The starting design was a 68-residue helical minibinder, modelled against a mostly helical patch of phosphoheptose isomerase from Bacillota.

Target sequence: MNIYNHIAQLIKRYPVLQGCESEIWSAFTNIRDSFRTGGMLLVCGNGGSGADSEHIVGELMKEFAIKRPLSDEMKEKLKNASLENGELLAEHLQGGLPAVTLTSNIALSTAFANDAVPELVFAQQVCGYGDDKSVLMGISTSGNSKNVIYAVETAKALGMKTVGMTGEKGGGLKELCDVCICVPAVATPNIQELHLPVYHTICMMLEEEFFG

Starting binder: MKTLKDYFSPEILKILKAMFDKNGKPKKGFSAEIFAELVLARTGDEELYERLKKLVEEGKAELIFRKD

Predicted structure:
Amino acid sequence: MNIYNHIAQLIKRYPVLQGCESEIWSAFTNIRDSFRTGGMLLVCGNGGSGADSEHIVGELMKEFAIKRPLSDEMKEKLKNASLENGELLAEHLQGGLPAVTLTSNIALSTAFANDAVPELVFAQQVCGYGDDKSVLMGISTSGNSKNVIYAVETAKALGMKTVGMTGEKGGGLKELCDVCICVPAVATPNIQELHLPVYHTICMMLEEEFFG
Amino acid sequence: MKTLKDYFSPEILKILKAMFDKNGKPKKGFSAEIFAELVLARTGDEELYERLKKLVEEGKAELIFRKD
């Protein structure tokens, strides 16, 4: 199977990540099983980890490393739905995996900052999107960001699987999440540098599982 | 019949063993299926996959990592 080769290549380029191999595999498996059952991936984080959440969703929602042509069934549905534009849609849309970032909702974020409890903005979106087939990924270099912790706690109450991405110390996310990928770094920039190749690898594994 | 040591270095076996607690139960975030699928993904050995999954489900994970 080609799926594991992505982890092997990650560790070849970043030997320090070998200690995370089992957690990376478990994170992939949980997200894969969610997508197989019709669930989705919700991703949250702050600052650079918020940018990481947008990056992950971008890699899942369209072609990343391989071609993702639509299925013949979906192409036919598009052609039947629009005599005028169905061919354009069928030819140029790409296979996507269901993911959303909780970081980028400006209207909700400003409303919560002005009118409600700012630290609950991610948890509020878990209430809106979440179900027991879906996965929440919480990204926090310290593992202790309150708005991420609240989102994870809310996801657990909904029966969601939870995946953390943190630094060496793990923080509260290590204890709360079903799976926590604790990269071997302490300073925020160094942690985020190691998060990127980890989530690229997970995205390639998911892409290959569903489109390979 | 192949075993894990036929496929993996001692260093990788240590990493695989770390998926289990001292009582041979999968640690939080792991399961018999997750472990066995990882082995299948790395080896392509379906007979080994089925055998390992059964051993973990039966609480016999210690037999998987014995030196003999």

Nothing was measured in a lab: the structures were predicted, and each effect was judged by the prediction model's score for the interface.

The binder's second helix supplied much of the contact. Its I34 lay against target S26 and T29, with a backbone hydrogen bond to W25, while L38 and A41 rested on the target's aromatic Y4 and W25. Binder E37 formed a salt bridge with target R32, and binder R42 formed one with target E21 while also touching and hydrogen bonding to Y4.

In the preceding loop, binder K28 hydrogen bonded to the backbone of target E175 and C177, G29 used its backbone to bond to target S26, and F30 covered target S22, E23 and S26. From the first helix, I12 and I15 leaned on target Q18, and M19 on target S22.

## Design 1: G29R

With G29R in the binder's loop, the design was far inferior to the start by the score. Glycine had hydrogen bonded through its backbone to target S26, whereas the arginine variant could not be placed on the target reliably. Glycine takes up little room and allows unusual backbone angles, so a long, charged replacement may have crowded the site or bent the loop. The starting design was kept.

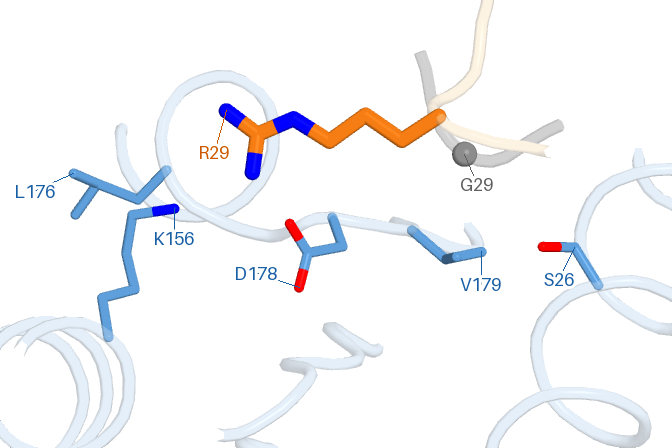
G29R overlaid on the earlier pose, with the old side chain in gray, the new one in orange, and target S26, K156, L176, D178 and V179 in blue. Dashes in these pictures mark polar contacts in a single prediction; some don't hold up in repeat predictions, and the text doesn't count them.

## Design 2: E37D, L38F, A41K

The second helix received E37D, L38F and A41K, and the result was predicted to bind far more weakly than the start. No dependable binding mode emerged, so only the old contacts offered clues. Aspartate has less reach than the glutamate that had paired with target R32. Phenylalanine and lysine added bulk, and in the latter case charge, where L38 and A41 had fitted against target Y4 and W25. Any of these could have been responsible, and all were dropped.

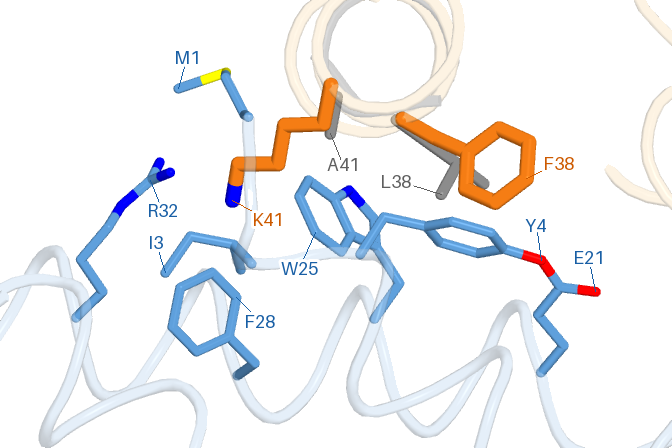
L38F and A41K overlaid on the earlier pose, among target residues including Y4, W25 and F28.

## Design 3: L52A

L52A, in the binder's third helix, left the design inferior to the start by the score. Neither leucine nor alanine made lasting contact with the target, so the interface contacts did not explain the loss. Trimming the leucine might have loosened the binder's own packing. The start remained the best design so far.

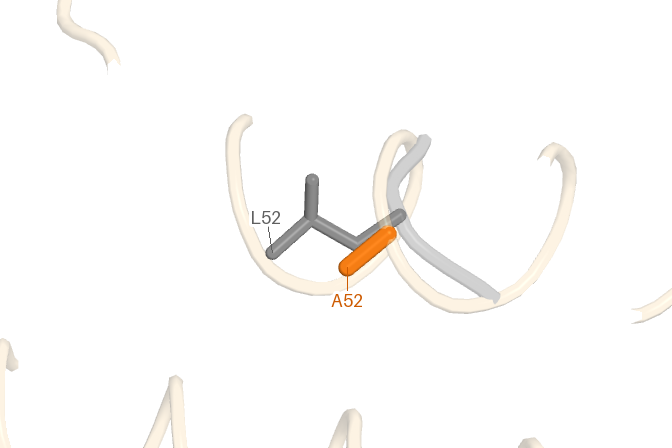
L52A in the binder, with no target residue near enough to be drawn.

## Design 4: I12V, L16Y, E33K

Combining I12V, L16Y and E33K gave a design predicted to bind more tightly than the start. Binder E33 had lacked a regular partner, but K33 formed a salt bridge with target D33, although it also sat near the positive charge of target R32. In the first helix, V12 gave up the contact with target Q18, as did the unchanged I15, and position 16 had no consistent contact as either leucine or tyrosine.

The new salt bridge was the most visible explanation, but E33K was never tested alone. All three mutations were carried forward in the new best design so far.

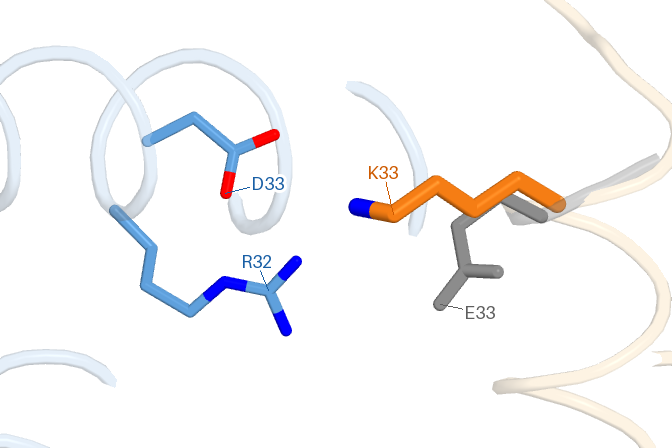
E33K beside target R32 and D33.

## Design 5: K5R, F30D, I34S, L40Y

The set K5R, F30D, I34S and L40Y proved far inferior to design 4 by the score. The model found no convincing placement for it. Binder K5 and L40 had not been in regular contact with the target, while F30 had covered target S22, E23 and S26, and I34 had rested on T29. Small polar replacements probably removed useful packing, and D30 may also have been repelled by target E23. The individual effects could not be separated.

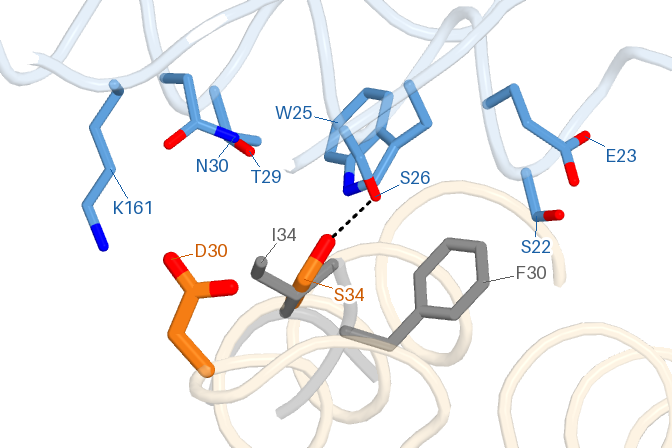
I34S and F30D with nearby target residues, including S22, E23, S26 and T29.

## Design 6: F30E, E37P, L38M, R42E

A design carrying F30E, E37P, L38M and R42E was predicted to bind far more weakly than design 4. Its position on the target was uncertain, and there were several plausible causes. R42E reversed the charge facing target E21, and F30E put another acid near target E23. E37P removed the partner of target R32 while introducing proline, which lacks the backbone NH used in helical hydrogen bonding. L38M was chemically milder, though it too altered a contact with the target's aromatic patch.

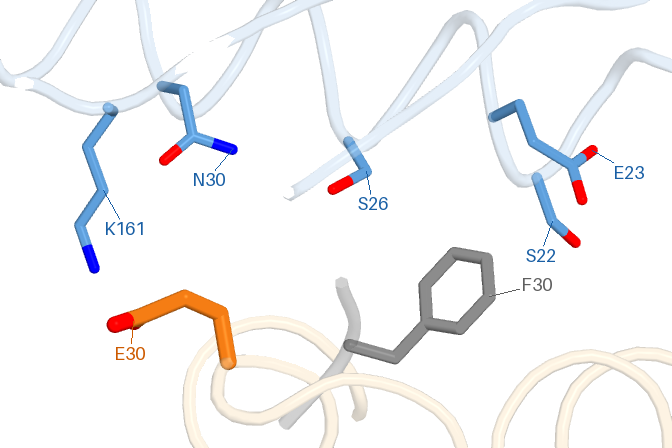
F30E superimposed on the earlier pose, near target S22, E23, S26, N30 and K161.

## Design 7: K28E, K33R, L38R

K28E, K33R and L38R together made the binder far inferior to design 4 by the score. The prediction did not settle on a complex. K33R preserved the positive charge that had paired with target D33, so the other mutations looked more suspect. Glutamate could not donate hydrogen bonds to the backbone of target E175 and C177 as K28 had, and R38 brought a long, charged group to where leucine had nestled against target Y4 and W25.

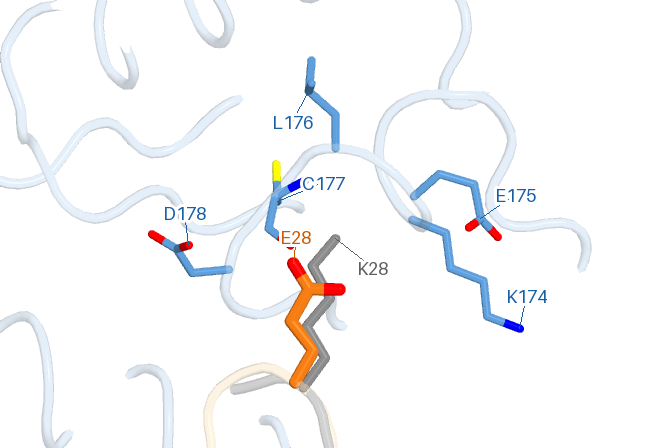
K28E overlaid on the earlier pose, beside the target stretch from K174 to D178.

## Design 8: F30Y

The single mutation F30Y was predicted to make the binder bind more weakly than design 4. Tyrosine still lay against target S22 and S26, but it traded packing on E23 for a hydrogen bond to that residue's backbone. Next door, binder G29 lost a backbone-to-backbone hydrogen bond with target D178 that had been present in design 4.

Accommodating the hydroxyl may have shifted the loop, so that a bond gained in one place cost a bond in another. Phenylalanine was retained.

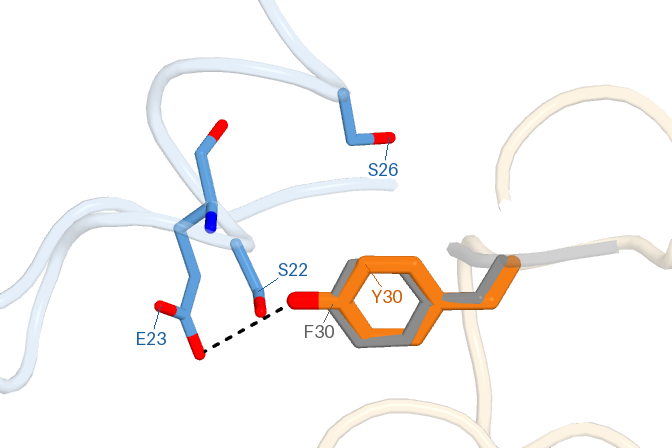
F30Y against target S22, E23 and S26.

## Design 9: L38P

After L38P alone, the design was far inferior to design 4 by the score. Leucine had sat against target Y4 and W25, and no trustworthy arrangement was found with proline in its place. Proline both removes much of that hydrophobic reach and tends to break a helix. The loss could therefore have reflected distortion of the binder's second helix as much as a need for leucine itself.

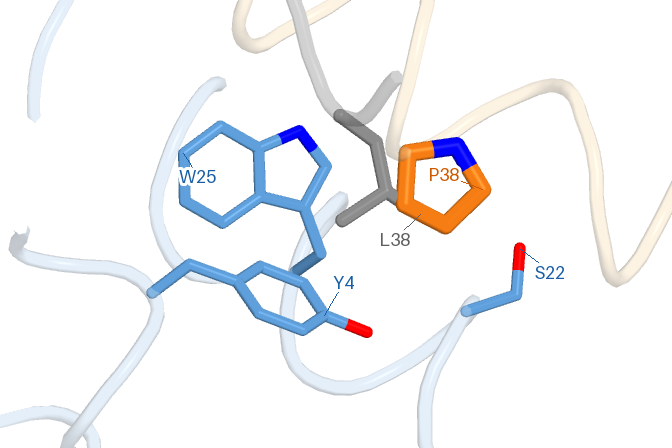
L38P with target Y4, S22 and W25.

## Design 10: A18I, K28D, R42H

With A18I, K28D and R42H, the binder was expected to bind far more weakly than design 4. It could not be docked with any certainty. Binder A18 had only grazed target S22, and isoleucine may have been too large there. Aspartate could not replace K28 as a donor to the target backbone, while histidine, shorter than arginine and mostly neutral, was unlikely to maintain the salt bridge with target E21. None of the three was kept.

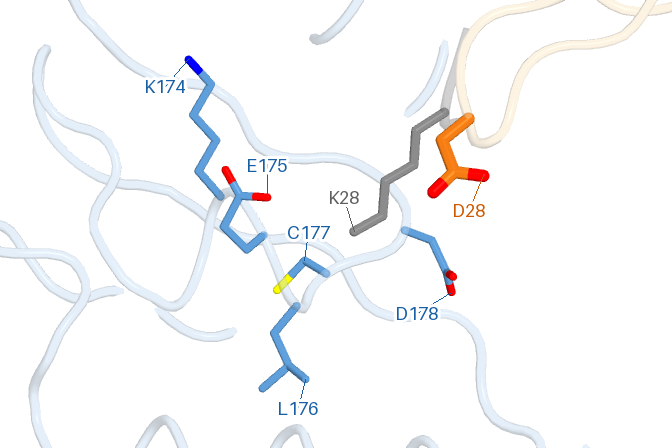
K28D placed on the earlier pose, with target K174, E175, L176, C177 and D178.

## Design 11: K28M

K28M on its own was inferior to design 4 by the score. Lysine's hydrogen bonds to the backbone of target E175 and C177 gave way to glancing contact between methionine and target K174, E175, C177 and D178.

Methionine is long and flexible like lysine but lacks its charged tip, which made this an informative comparison. A target helix ended here, and exposed carbonyls at such an end generally suit a positive hydrogen bond donor. The amino group therefore seemed to be the useful part of K28.

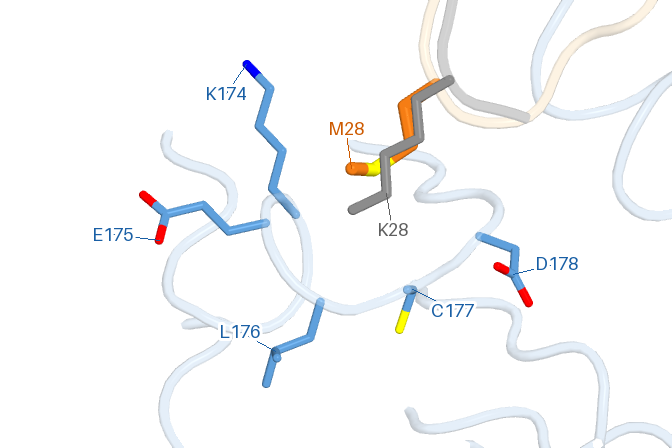
K28M next to target residues K174 through D178.

## Design 12: F30Y, K33V, L38V, R42M

The combination of F30Y, K33V, L38V and R42M was predicted to bind far more weakly than design 4, which stayed the best design so far. The modelled complex was too uncertain to read new contacts from. K33V and R42M removed the charges that had paired with target D33 and E21, and valine offered less reach toward target Y4 and W25 than L38 had. F30Y alone had caused a smaller loss, suggesting that at least one of the others added to the damage.

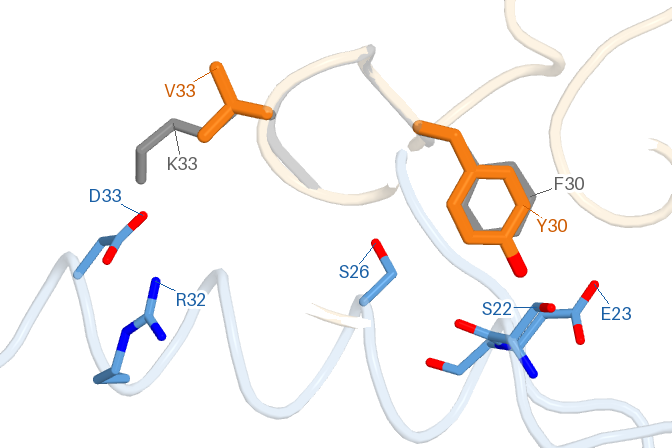
F30Y and K33V overlaid on the earlier pose, with target S22, E23, S26, R32 and D33.

## Design 13: I15Q

I15Q, in the binder's first helix, produced a design superior to design 4 by the score. Isoleucine had no longer been making steady contact, whereas glutamine hydrogen bonded to target E21. Binder Y16, introduced earlier, now also lay against E21 and hydrogen bonded to it.

An amide probably suited this polar edge of the target better than a hydrocarbon, and it may have helped the helix settle where the tyrosine could take part. This became the best design so far.

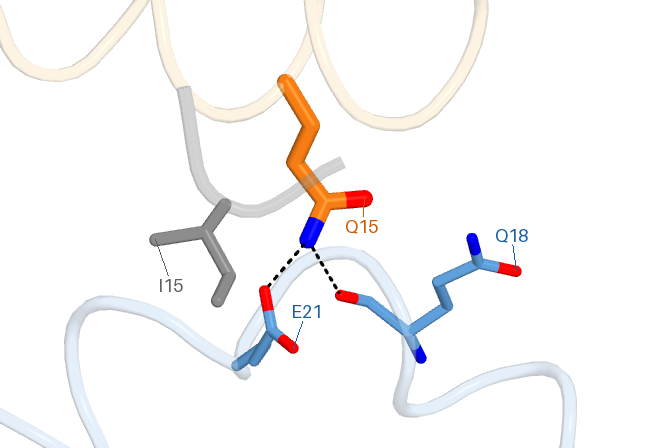
I15Q near target Q18 and E21, with the old binder overlaid on the new pose.

## Design 14: G29A, L52A, I64V, K67Q

Adding G29A, L52A, I64V and K67Q gave a binder predicted to bind more tightly than design 13, and all four were carried forward. A29 kept the backbone hydrogen bond to target S26 and gained packing against V179, although the backbone bond to D178 disappeared. Binder positions 52, 64 and 67 had no persistent target contact before or after.

A methyl group meeting a hydrophobic valine was a plausible source of the gain, but no design isolated it. L52A had been unfavorable alone in the starting design, so its cost was perhaps outweighed here or depended on the surrounding sequence.

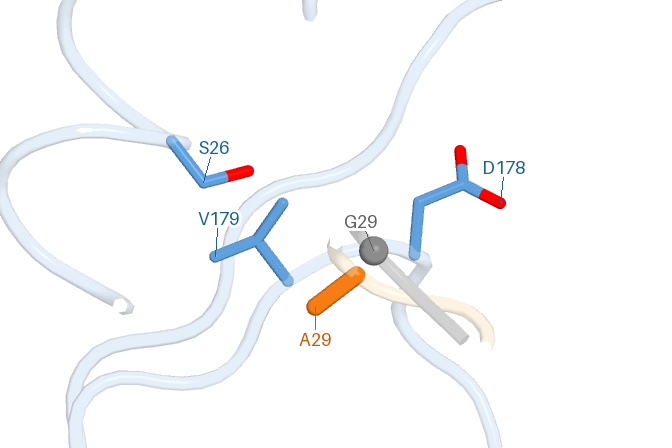
G29A with target S26, D178 and V179.

## Design 15: Q15K, K28F, A29R, I34R

Q15K, K28F, A29R and I34R yielded a design far inferior to design 14 by the score. No reliable pose was obtained. Binder Q15 had by then been hydrogen bonding to both Q18 and E21 of the target, which lysine might not have reproduced, and F28 had no side-chain donor for the target backbone. Arginines replaced A29, beside target V179, and I34, against target S26 and T29, probably crowding both sites. Arginine at position 29 had already fared badly on its own.

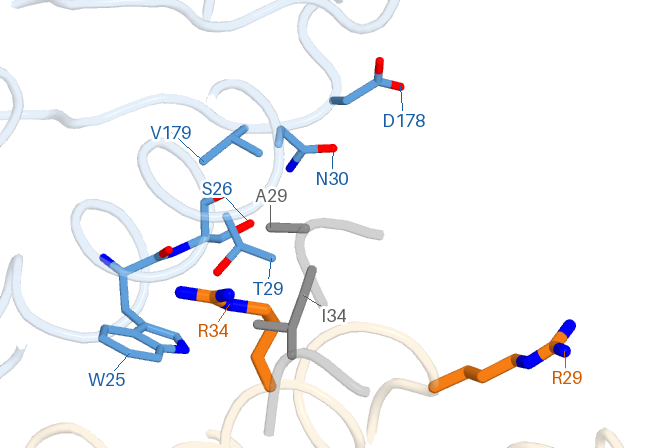
I34R and A29R superimposed on the earlier pose, near target W25, S26, T29, N30, D178 and V179.

## Design 16: R42L

With R42L as its only mutation, the binder was predicted to bind far more weakly than design 14. Arginine had lain against target Y4 and formed a salt bridge with E21, and without it the model could not position the binder with confidence. Leucine could in principle still touch an aromatic ring, so the loss pointed to arginine's charge and reach as the important features.

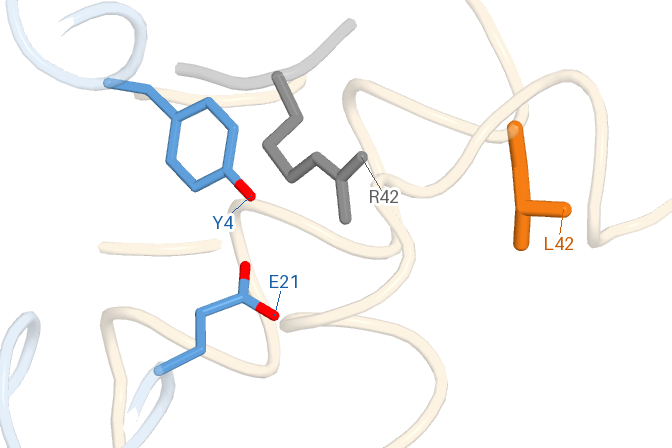
R42L overlaid on the earlier pose, beside target Y4 and E21.

## The resulting binder and what the predictions favored

Design 14 was the best overall, far superior to the start by the score and with a confidently predicted interface. It carried I12V, I15Q, L16Y, G29A, E33K, L52A, I64V and K67Q.

Final binder: MKTLKDYFSPEVLKQYKAMFDKNGKPKKAFSAKIFAELVLARTGDEELYERAKKLVEEGKAELVFRQD

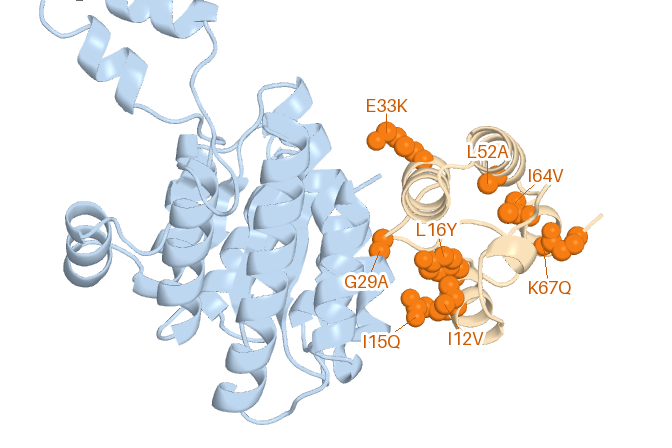
The whole final complex, with the target in pale blue, the binder in pale orange and side chains that differ from the start as orange spheres.

The predictions favored an intact second helix with a hydrophobic center: binder I34 against target S26 and T29, L38 against Y4 and W25, and a small A41 against W25. Complementary charges surrounded it, with binder R42 facing target E21, E37 facing R32, and K33 facing D33. Among these charges, only R42 was supported by a single mutation.

In the binder's loop, they favored a positive donor at 28 for the backbone of target E175 and C177, a small residue at 29 near V179, and phenylalanine over tyrosine at 30. On the first helix, a polar Q15 suited target Q18 and E21, accompanied by Y16 on E21 and M19 on S22.

The clearest things to avoid in the binder were arginine at 29, proline at 38, and hydrophobic replacements for K28 or R42. Acids at 28 or 30 and polar residues at 34 also looked unfavorable in the predictions, though they were only tried alongside other mutations.